Sequence changes in a nanobody against a Microcoleus four-helix bundle protein

The nanobody covered a largely helical surface on a four-helix bundle protein from an unclassified Microcoleus, where several leucines lay among charged and polar side chains. All structures here were modelled, and each reported effect rests on a computed assessment of the interface, not on a measurement.

Target sequence, possibly one domain of the protein: MSHREQYIWQRGIYLCQLCYELTKSFHPSELYGITSQIRCASVSIPANIAEGYGRVTRQEYIRYLRIALGSLRELDTHLVISEKVGFAAL

Starting nanobody: QVQLVESGGGLVRPGGSLRLSCAASGSISSFLATGWYRQAPGKQRELVARIINPVNTKYADSVKGRFTISRDNAKNAVYLQMNSLKPEDTAVYYCNAFDLENLFREYWGQGTQVTVSS

Residues are numbered sequentially along each chain, not by an antibody scheme. Every mutation was made in the nanobody, on the running best.

1. In this binder, Val55→Arg, Phe104→Asp and Glu106→Asp together boosted predicted binding. In CDR3, Asp104 gave up phenylalanine's broad packing and only grazed target Tyr7 and Ile8, but binder Leu103 moved against target Ile8 and Arg11. Asp106 formed a salt bridge with that arginine. In CDR2, Arg55 traded packing on target Ala88 for a hydrogen bond to the Phe87 backbone. The new contacts may have outweighed the lost packing, and the variant became the running best.

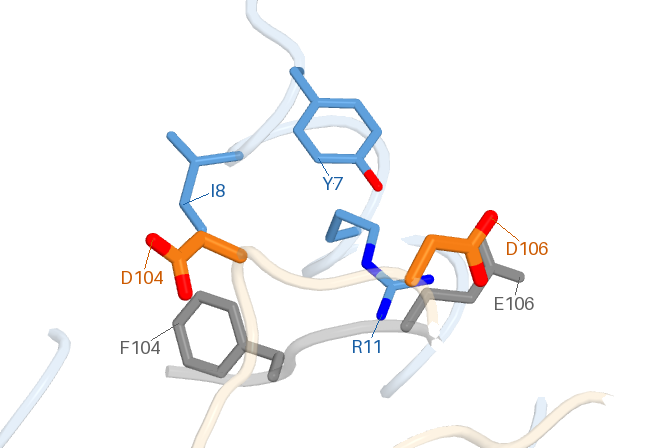
Phe104→Asp and Glu106→Asp near target Tyr7, Ile8 and Arg11, with the old binder laid onto the new pose, old side chains in gray, new ones in orange and target residues in blue. The close-ups each come from a single predicted structure, whose polar contacts are dashed; the text follows the consensus of the predictions, so the two can differ.

2. One would expect the variant with Arg50→Lys, Phe98→Val and Leu103→His to bind far more weakly than the running best. The model could not place it reliably. Arg50 in CDR2 had contacted target Tyr14, Leu18 and Glu21, and lysine kept its charge without its branched hydrogen-bonding head. Valine and histidine probably offered less nonpolar cover for target Leu15, which both original residues had touched.

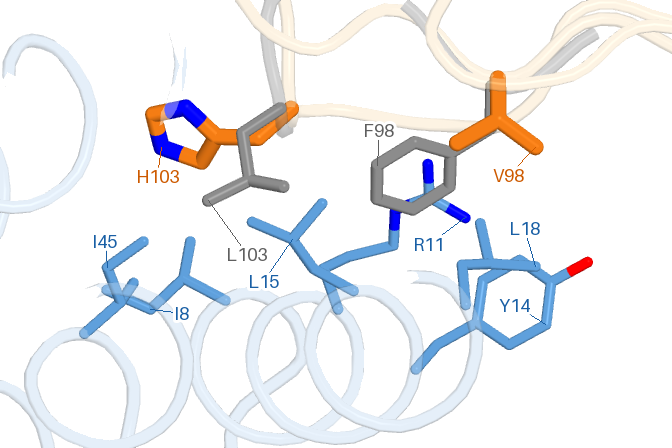
Leu103→His and Phe98→Val near target Ile8, Arg11, Tyr14, Leu15 and Leu18.

3. The predicted effect of Arg50→Met, Ile52→Trp and Asp104→Glu was strongly unfavorable. Met50 still packed on target Leu18 but lost the Tyr14 hydrogen bond and Glu21 salt bridge. Binder Lys58 paired with that glutamate instead, Trp52 hydrogen-bonded to the target Leu18 backbone, and Glu104 made a backbone hydrogen bond with target Tyr7. These gains apparently did not offset the losses, which included binder Leu103's packing on target Ile8 and Arg11.

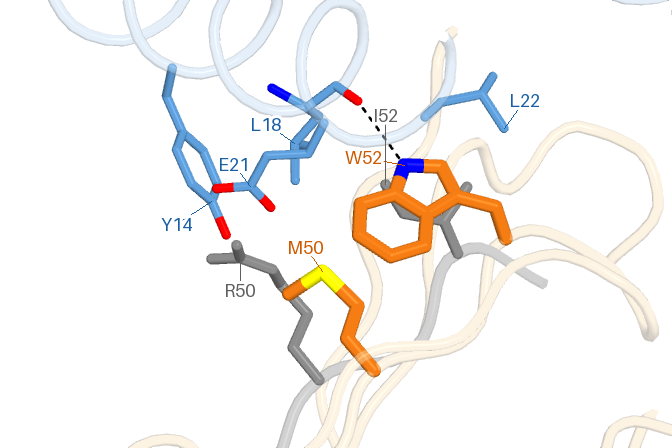
Ile52→Trp and Arg50→Met near target Tyr14, Leu18, Glu21 and Leu22.

4. After Arg50→Asn, Leu103→Met and Asp104→Ile, predicted affinity was much lower, and no dependable pose emerged. Short, neutral asparagine could not reproduce the salt bridge to target Glu21. The two CDR3 mutations may also have disturbed the loop beside target Ile8 and Arg11.

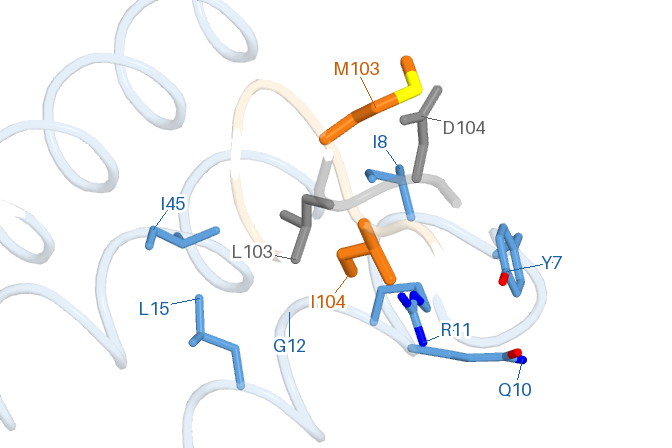
Leu103→Met and Asp104→Ile near target Tyr7, Ile8, Arg11 and Leu15, with the variant laid onto the earlier pose.

5. Applied to the running best, Asn56→Thr and Arg105→Ile favored binding in the model. Thr56 kept the packing on target Leu22 and hydrogen bond to Ser25, though not the bond to the Glu21 backbone. Ile105 retained a backbone hydrogen bond to target Arg11 while removing a positive charge near it, which may have helped. Binder Asn53 and Pro54 also reached target Glu83, and Arg55 bonded to the target Ala88 backbone. Both mutations were carried forward.

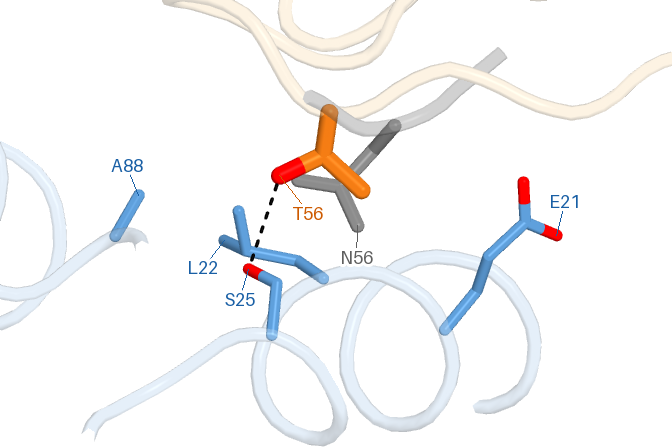
Asn56→Thr near target Glu21, Leu22, Ser25 and Ala88.

6. Arg50→Asp, Arg55→Glu and Phe98→Gly sharply weakened predicted binding, leaving the nanobody's position uncertain. Asp50 put a negative charge where arginine had paired with target Glu21, and Glu55 reversed the charge beside the target's C-terminal loop. Glycine removed the ring that had covered target Arg11, Tyr14, Leu15 and Leu18. Any of these could have contributed.

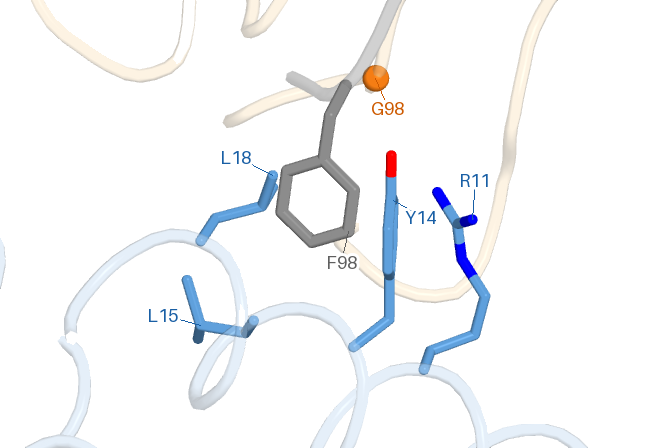
Phe98→Gly near target Arg11, Tyr14, Leu15 and Leu18, with the variant laid onto the earlier pose.

7. In this binder, Arg50→Asn with Ile105→Phe greatly reduced modelled binding. Asn50 kept a hydrogen bond to target Tyr14 but lost Leu18 and Glu21. Phe105 packed on target Arg11, Gly12, Leu15 and Leu72 in place of the earlier backbone bond. The pose shifted, and CDR2 lost its contacts with target Glu83 and Ala88. Extra hydrophobic contact in CDR3 did not rescue the design.

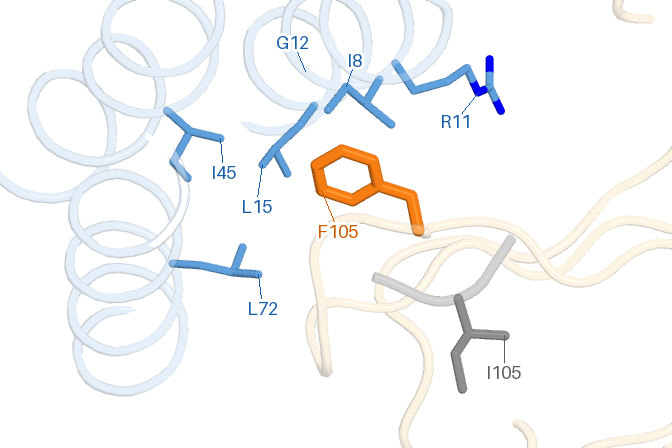
Ile105→Phe near target Arg11, Gly12, Leu15 and Leu72, with the old binder laid onto the new pose.

8. The variant with Leu32→His, Thr56→Met and Asp106→Phe would be expected to bind far less tightly. It had no trustworthy pose. Histidine brought polarity to a CDR1 position that had rested on target Leu18, methionine lacked a hydroxyl for target Ser25, and phenylalanine could not form a salt bridge with target Arg11.

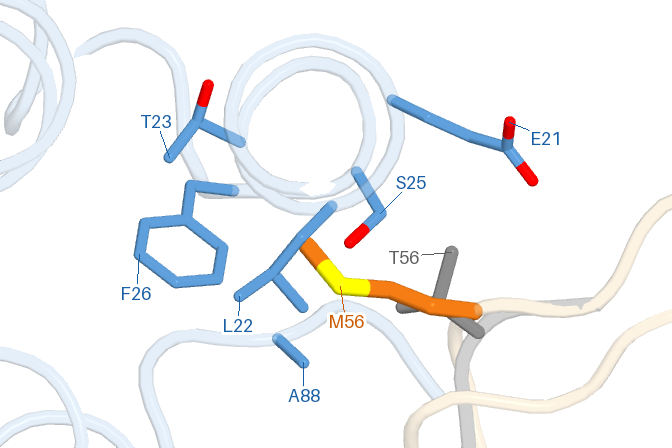
Thr56→Met near target Glu21, Leu22 and Ser25, with the variant laid onto the earlier pose.

9. For Lys58→Leu, Phe98→Trp and Asp104→Pro, the computed effect was highly unfavorable, with no clear docking position. Leucine removed a positive charge beside target Glu21, and tryptophan may have been too bulky for phenylalanine's site. Proline, rigid and lacking an amide hydrogen, could have disrupted position 104's backbone bond with target Tyr7.

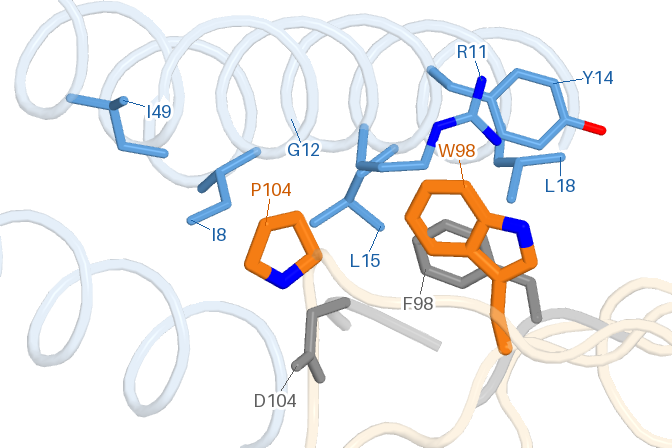
Phe98→Trp and Asp104→Pro near target Ile8, Arg11, Tyr14, Leu15 and Leu18.

10. After Arg55→Pro, Thr56→Ser and Asp106→Met, modelled affinity was far lower and the pose was unresolved. Proline may have distorted CDR2 where arginine had met target Ala88 and Leu90, while serine had less surface to offer target Leu22. As in step 8, the acidic partner for target Arg11 was gone.

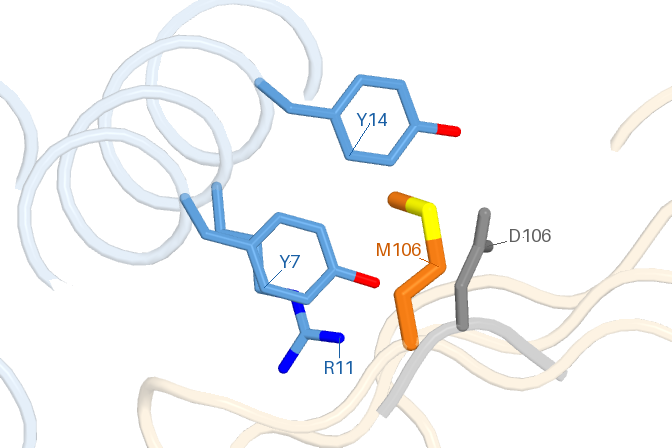
Asp106→Met near target Tyr7, Arg11 and Tyr14.

11. Applied to the running best, Leu100→Lys and Ile105→Val were predicted to disfavor binding. Lys100 kept contact with target Leu79 and added a salt bridge to Asp76, while Val105 preserved the backbone bond to target Arg11. Binder Asp104 also paired with target Arg4. However, binder Glu101 came near the like-charged Asp76, and CDR2 lost contacts with target Glu21 and Glu83, possibly outweighing the new salt bridges. The step 5 design remained the running best.

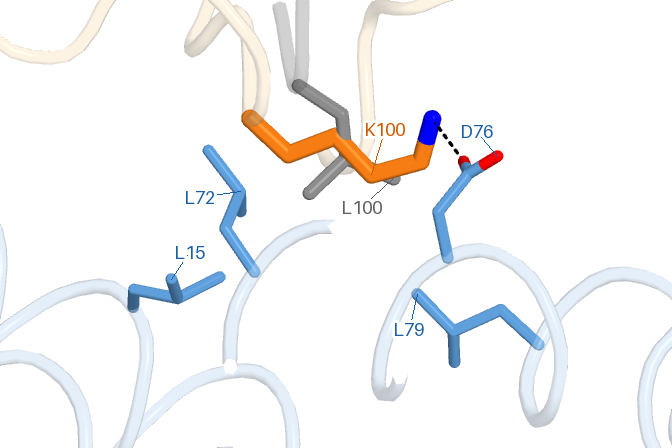
Leu100→Lys near target Leu15, Leu72, Asp76 and Leu79.

12. Thr34→Val, Asn53→Asp and Leu103→Ile improved predicted binding. Asp53 left target Glu83, which it would be expected to repel, and hydrogen-bonded to the Ala89 backbone, with binder Pro54 packing on the same alanine. Ile103 kept the backbone bond to target Arg11 but packed on Leu72 instead of Ile8, Arg11 and Leu15. Position 34 in CDR1 had no steady target contact before or after, so the contacts did not explain any role it played. All three were carried forward.

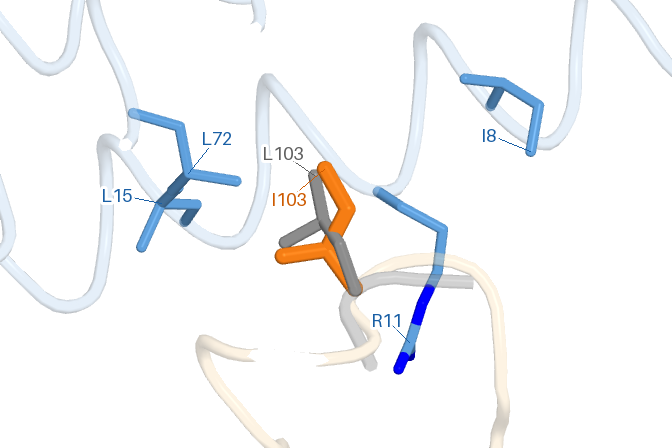
Leu103→Ile near target Ile8, Arg11, Leu15 and Leu72.

13. In this binder, Leu32→Tyr and Pro54→Asp severely reduced computed binding, and the model settled on no pose. Tyrosine may have crowded target Leu18. Aspartate replaced a rigid, nonpolar contact with target Ala89 and added a second negative charge next to binder Asp53.

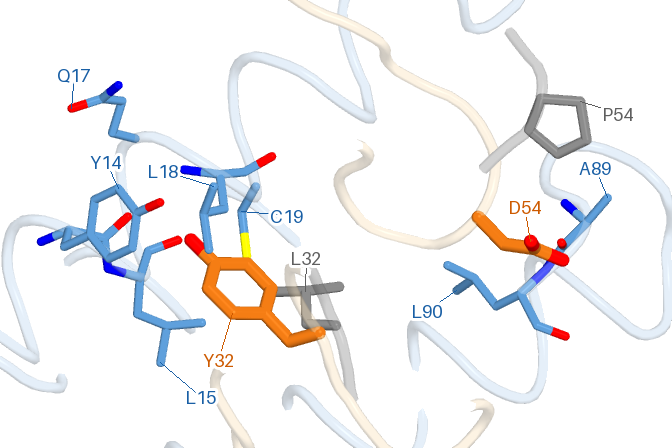
Leu32→Tyr and Pro54→Asp near target Leu18, Ala89 and Leu90, with the variant laid onto the earlier pose.

14. One would expect much weaker binding from Leu32→Lys, Arg50→Ser and Asp53→Ala. No credible placement was found. Lysine brought charge to the nonpolar contact with target Leu18, serine was probably too short to span target Tyr14 and Glu21, and alanine had no side-chain hydrogen bond to offer target Ala89.

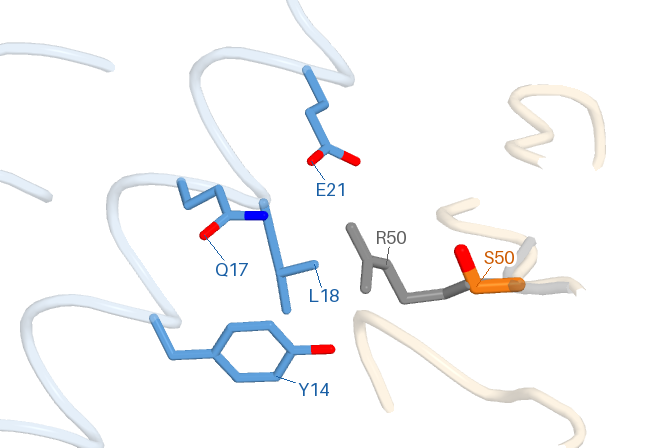
Arg50→Ser near target Tyr14, Leu18 and Glu21, with the variant laid onto the earlier pose.

15. The modelled effect of Lys58→Thr, Phe98→Tyr and Leu100→Phe was strongly unfavorable, and the binding geometry was uncertain. Lys58 had only brushed target Gln17 and Glu21, so the CDR3 mutations seemed likelier causes. Tyrosine added a hydroxyl near target Leu15 and Leu18, and phenylalanine added bulk against target Leu79.

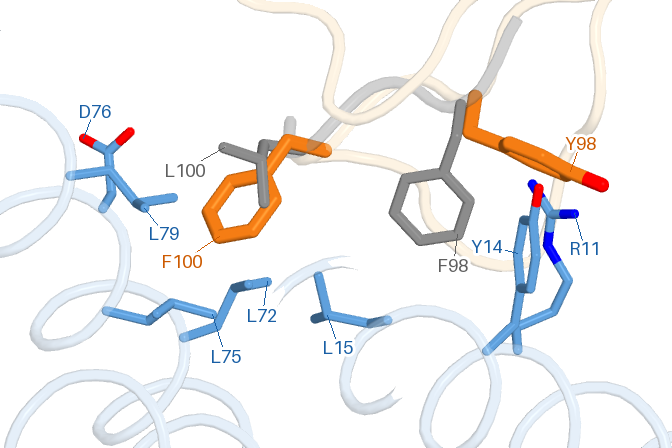
Phe98→Tyr and Leu100→Phe near target Tyr14, Leu15, Asp76 and Leu79, with the variant laid onto the earlier pose.

16. After Leu32→Ile, Arg55→Lys and Phe98→Tyr, predicted affinity was far lower, again without a reliable pose. Isoleucine changed the shape presented to target Leu18, and lysine replaced an arginine that by then bonded to the target Ser25 backbone. Tyr98 was shared with step 15, which suggested that its hydroxyl was poorly tolerated, although it was never tested alone.

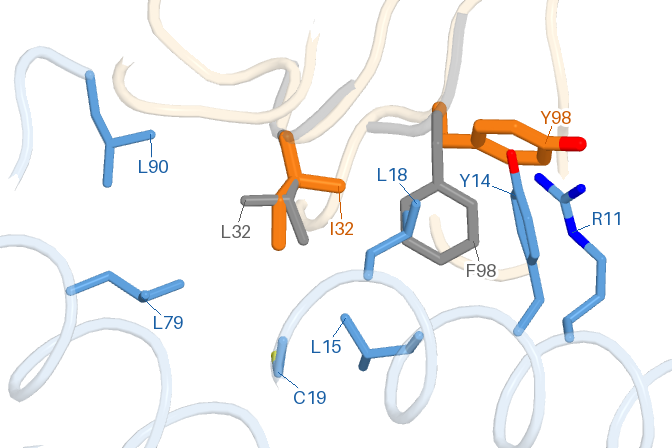
Phe98→Tyr and Leu32→Ile near target Arg11, Tyr14, Leu15 and Leu18, with the variant laid onto the earlier pose.

The best design overall came from step 12 and combined the mutations of steps 1, 5 and 12. It had a confidently modelled interface and was predicted to bind far better than the starting nanobody.

Final nanobody: QVQLVESGGGLVRPGGSLRLSCAASGSISSFLAVGWYRQAPGKQRELVARIIDPRTTKYADSVKGRFTISRDNAKNAVYLQMNSLKPEDTAVYYCNAFDLENIDIDYWGQGTQVTVSS

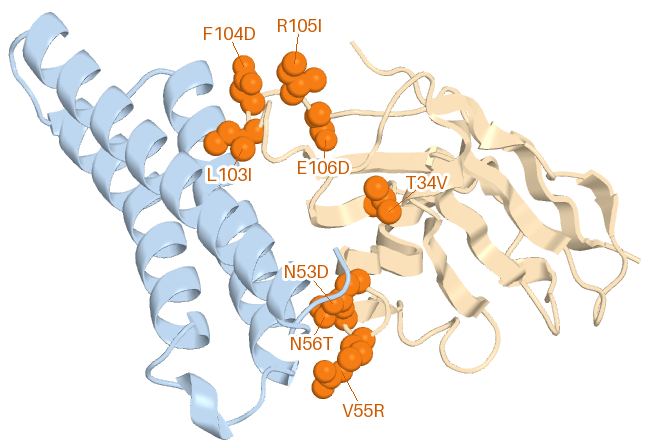
The final complex, with the target in pale blue, the binder in pale orange and side chains that differ from the start as orange spheres.

Because mutations always came in groups, the preferences of single positions remained inferences. At the center of the site, the predictions favored binder Arg50, which joined target Tyr14, Leu18 and Glu21, and Phe98, which covered target Arg11, Tyr14, Leu15 and Leu18. Around them they favored medium-sized nonpolar side chains: Leu32 and Ile52 on target Leu18, Leu100 on target Leu79 and Ile103 on target Leu72.

At one edge, the predictions favored binder Asp104 and Asp106 opposite target Arg4 and Arg11, with CDR3 backbone bonds to target Tyr7 and Arg11. At the other, they favored binder Asp53 and Pro54 against target Ala89, Arg55 near target Ser25, and a compact Thr56 on target Glu21 and Leu22.

The changes to avoid, by these predictions, were replacing binder Arg50, Phe98 or Leu32, even conservatively, and swapping Asp106 for a nonpolar residue. Every variant that did so fared far worse, and neither added bulk nor a new salt bridge was enough to ensure better predicted binding.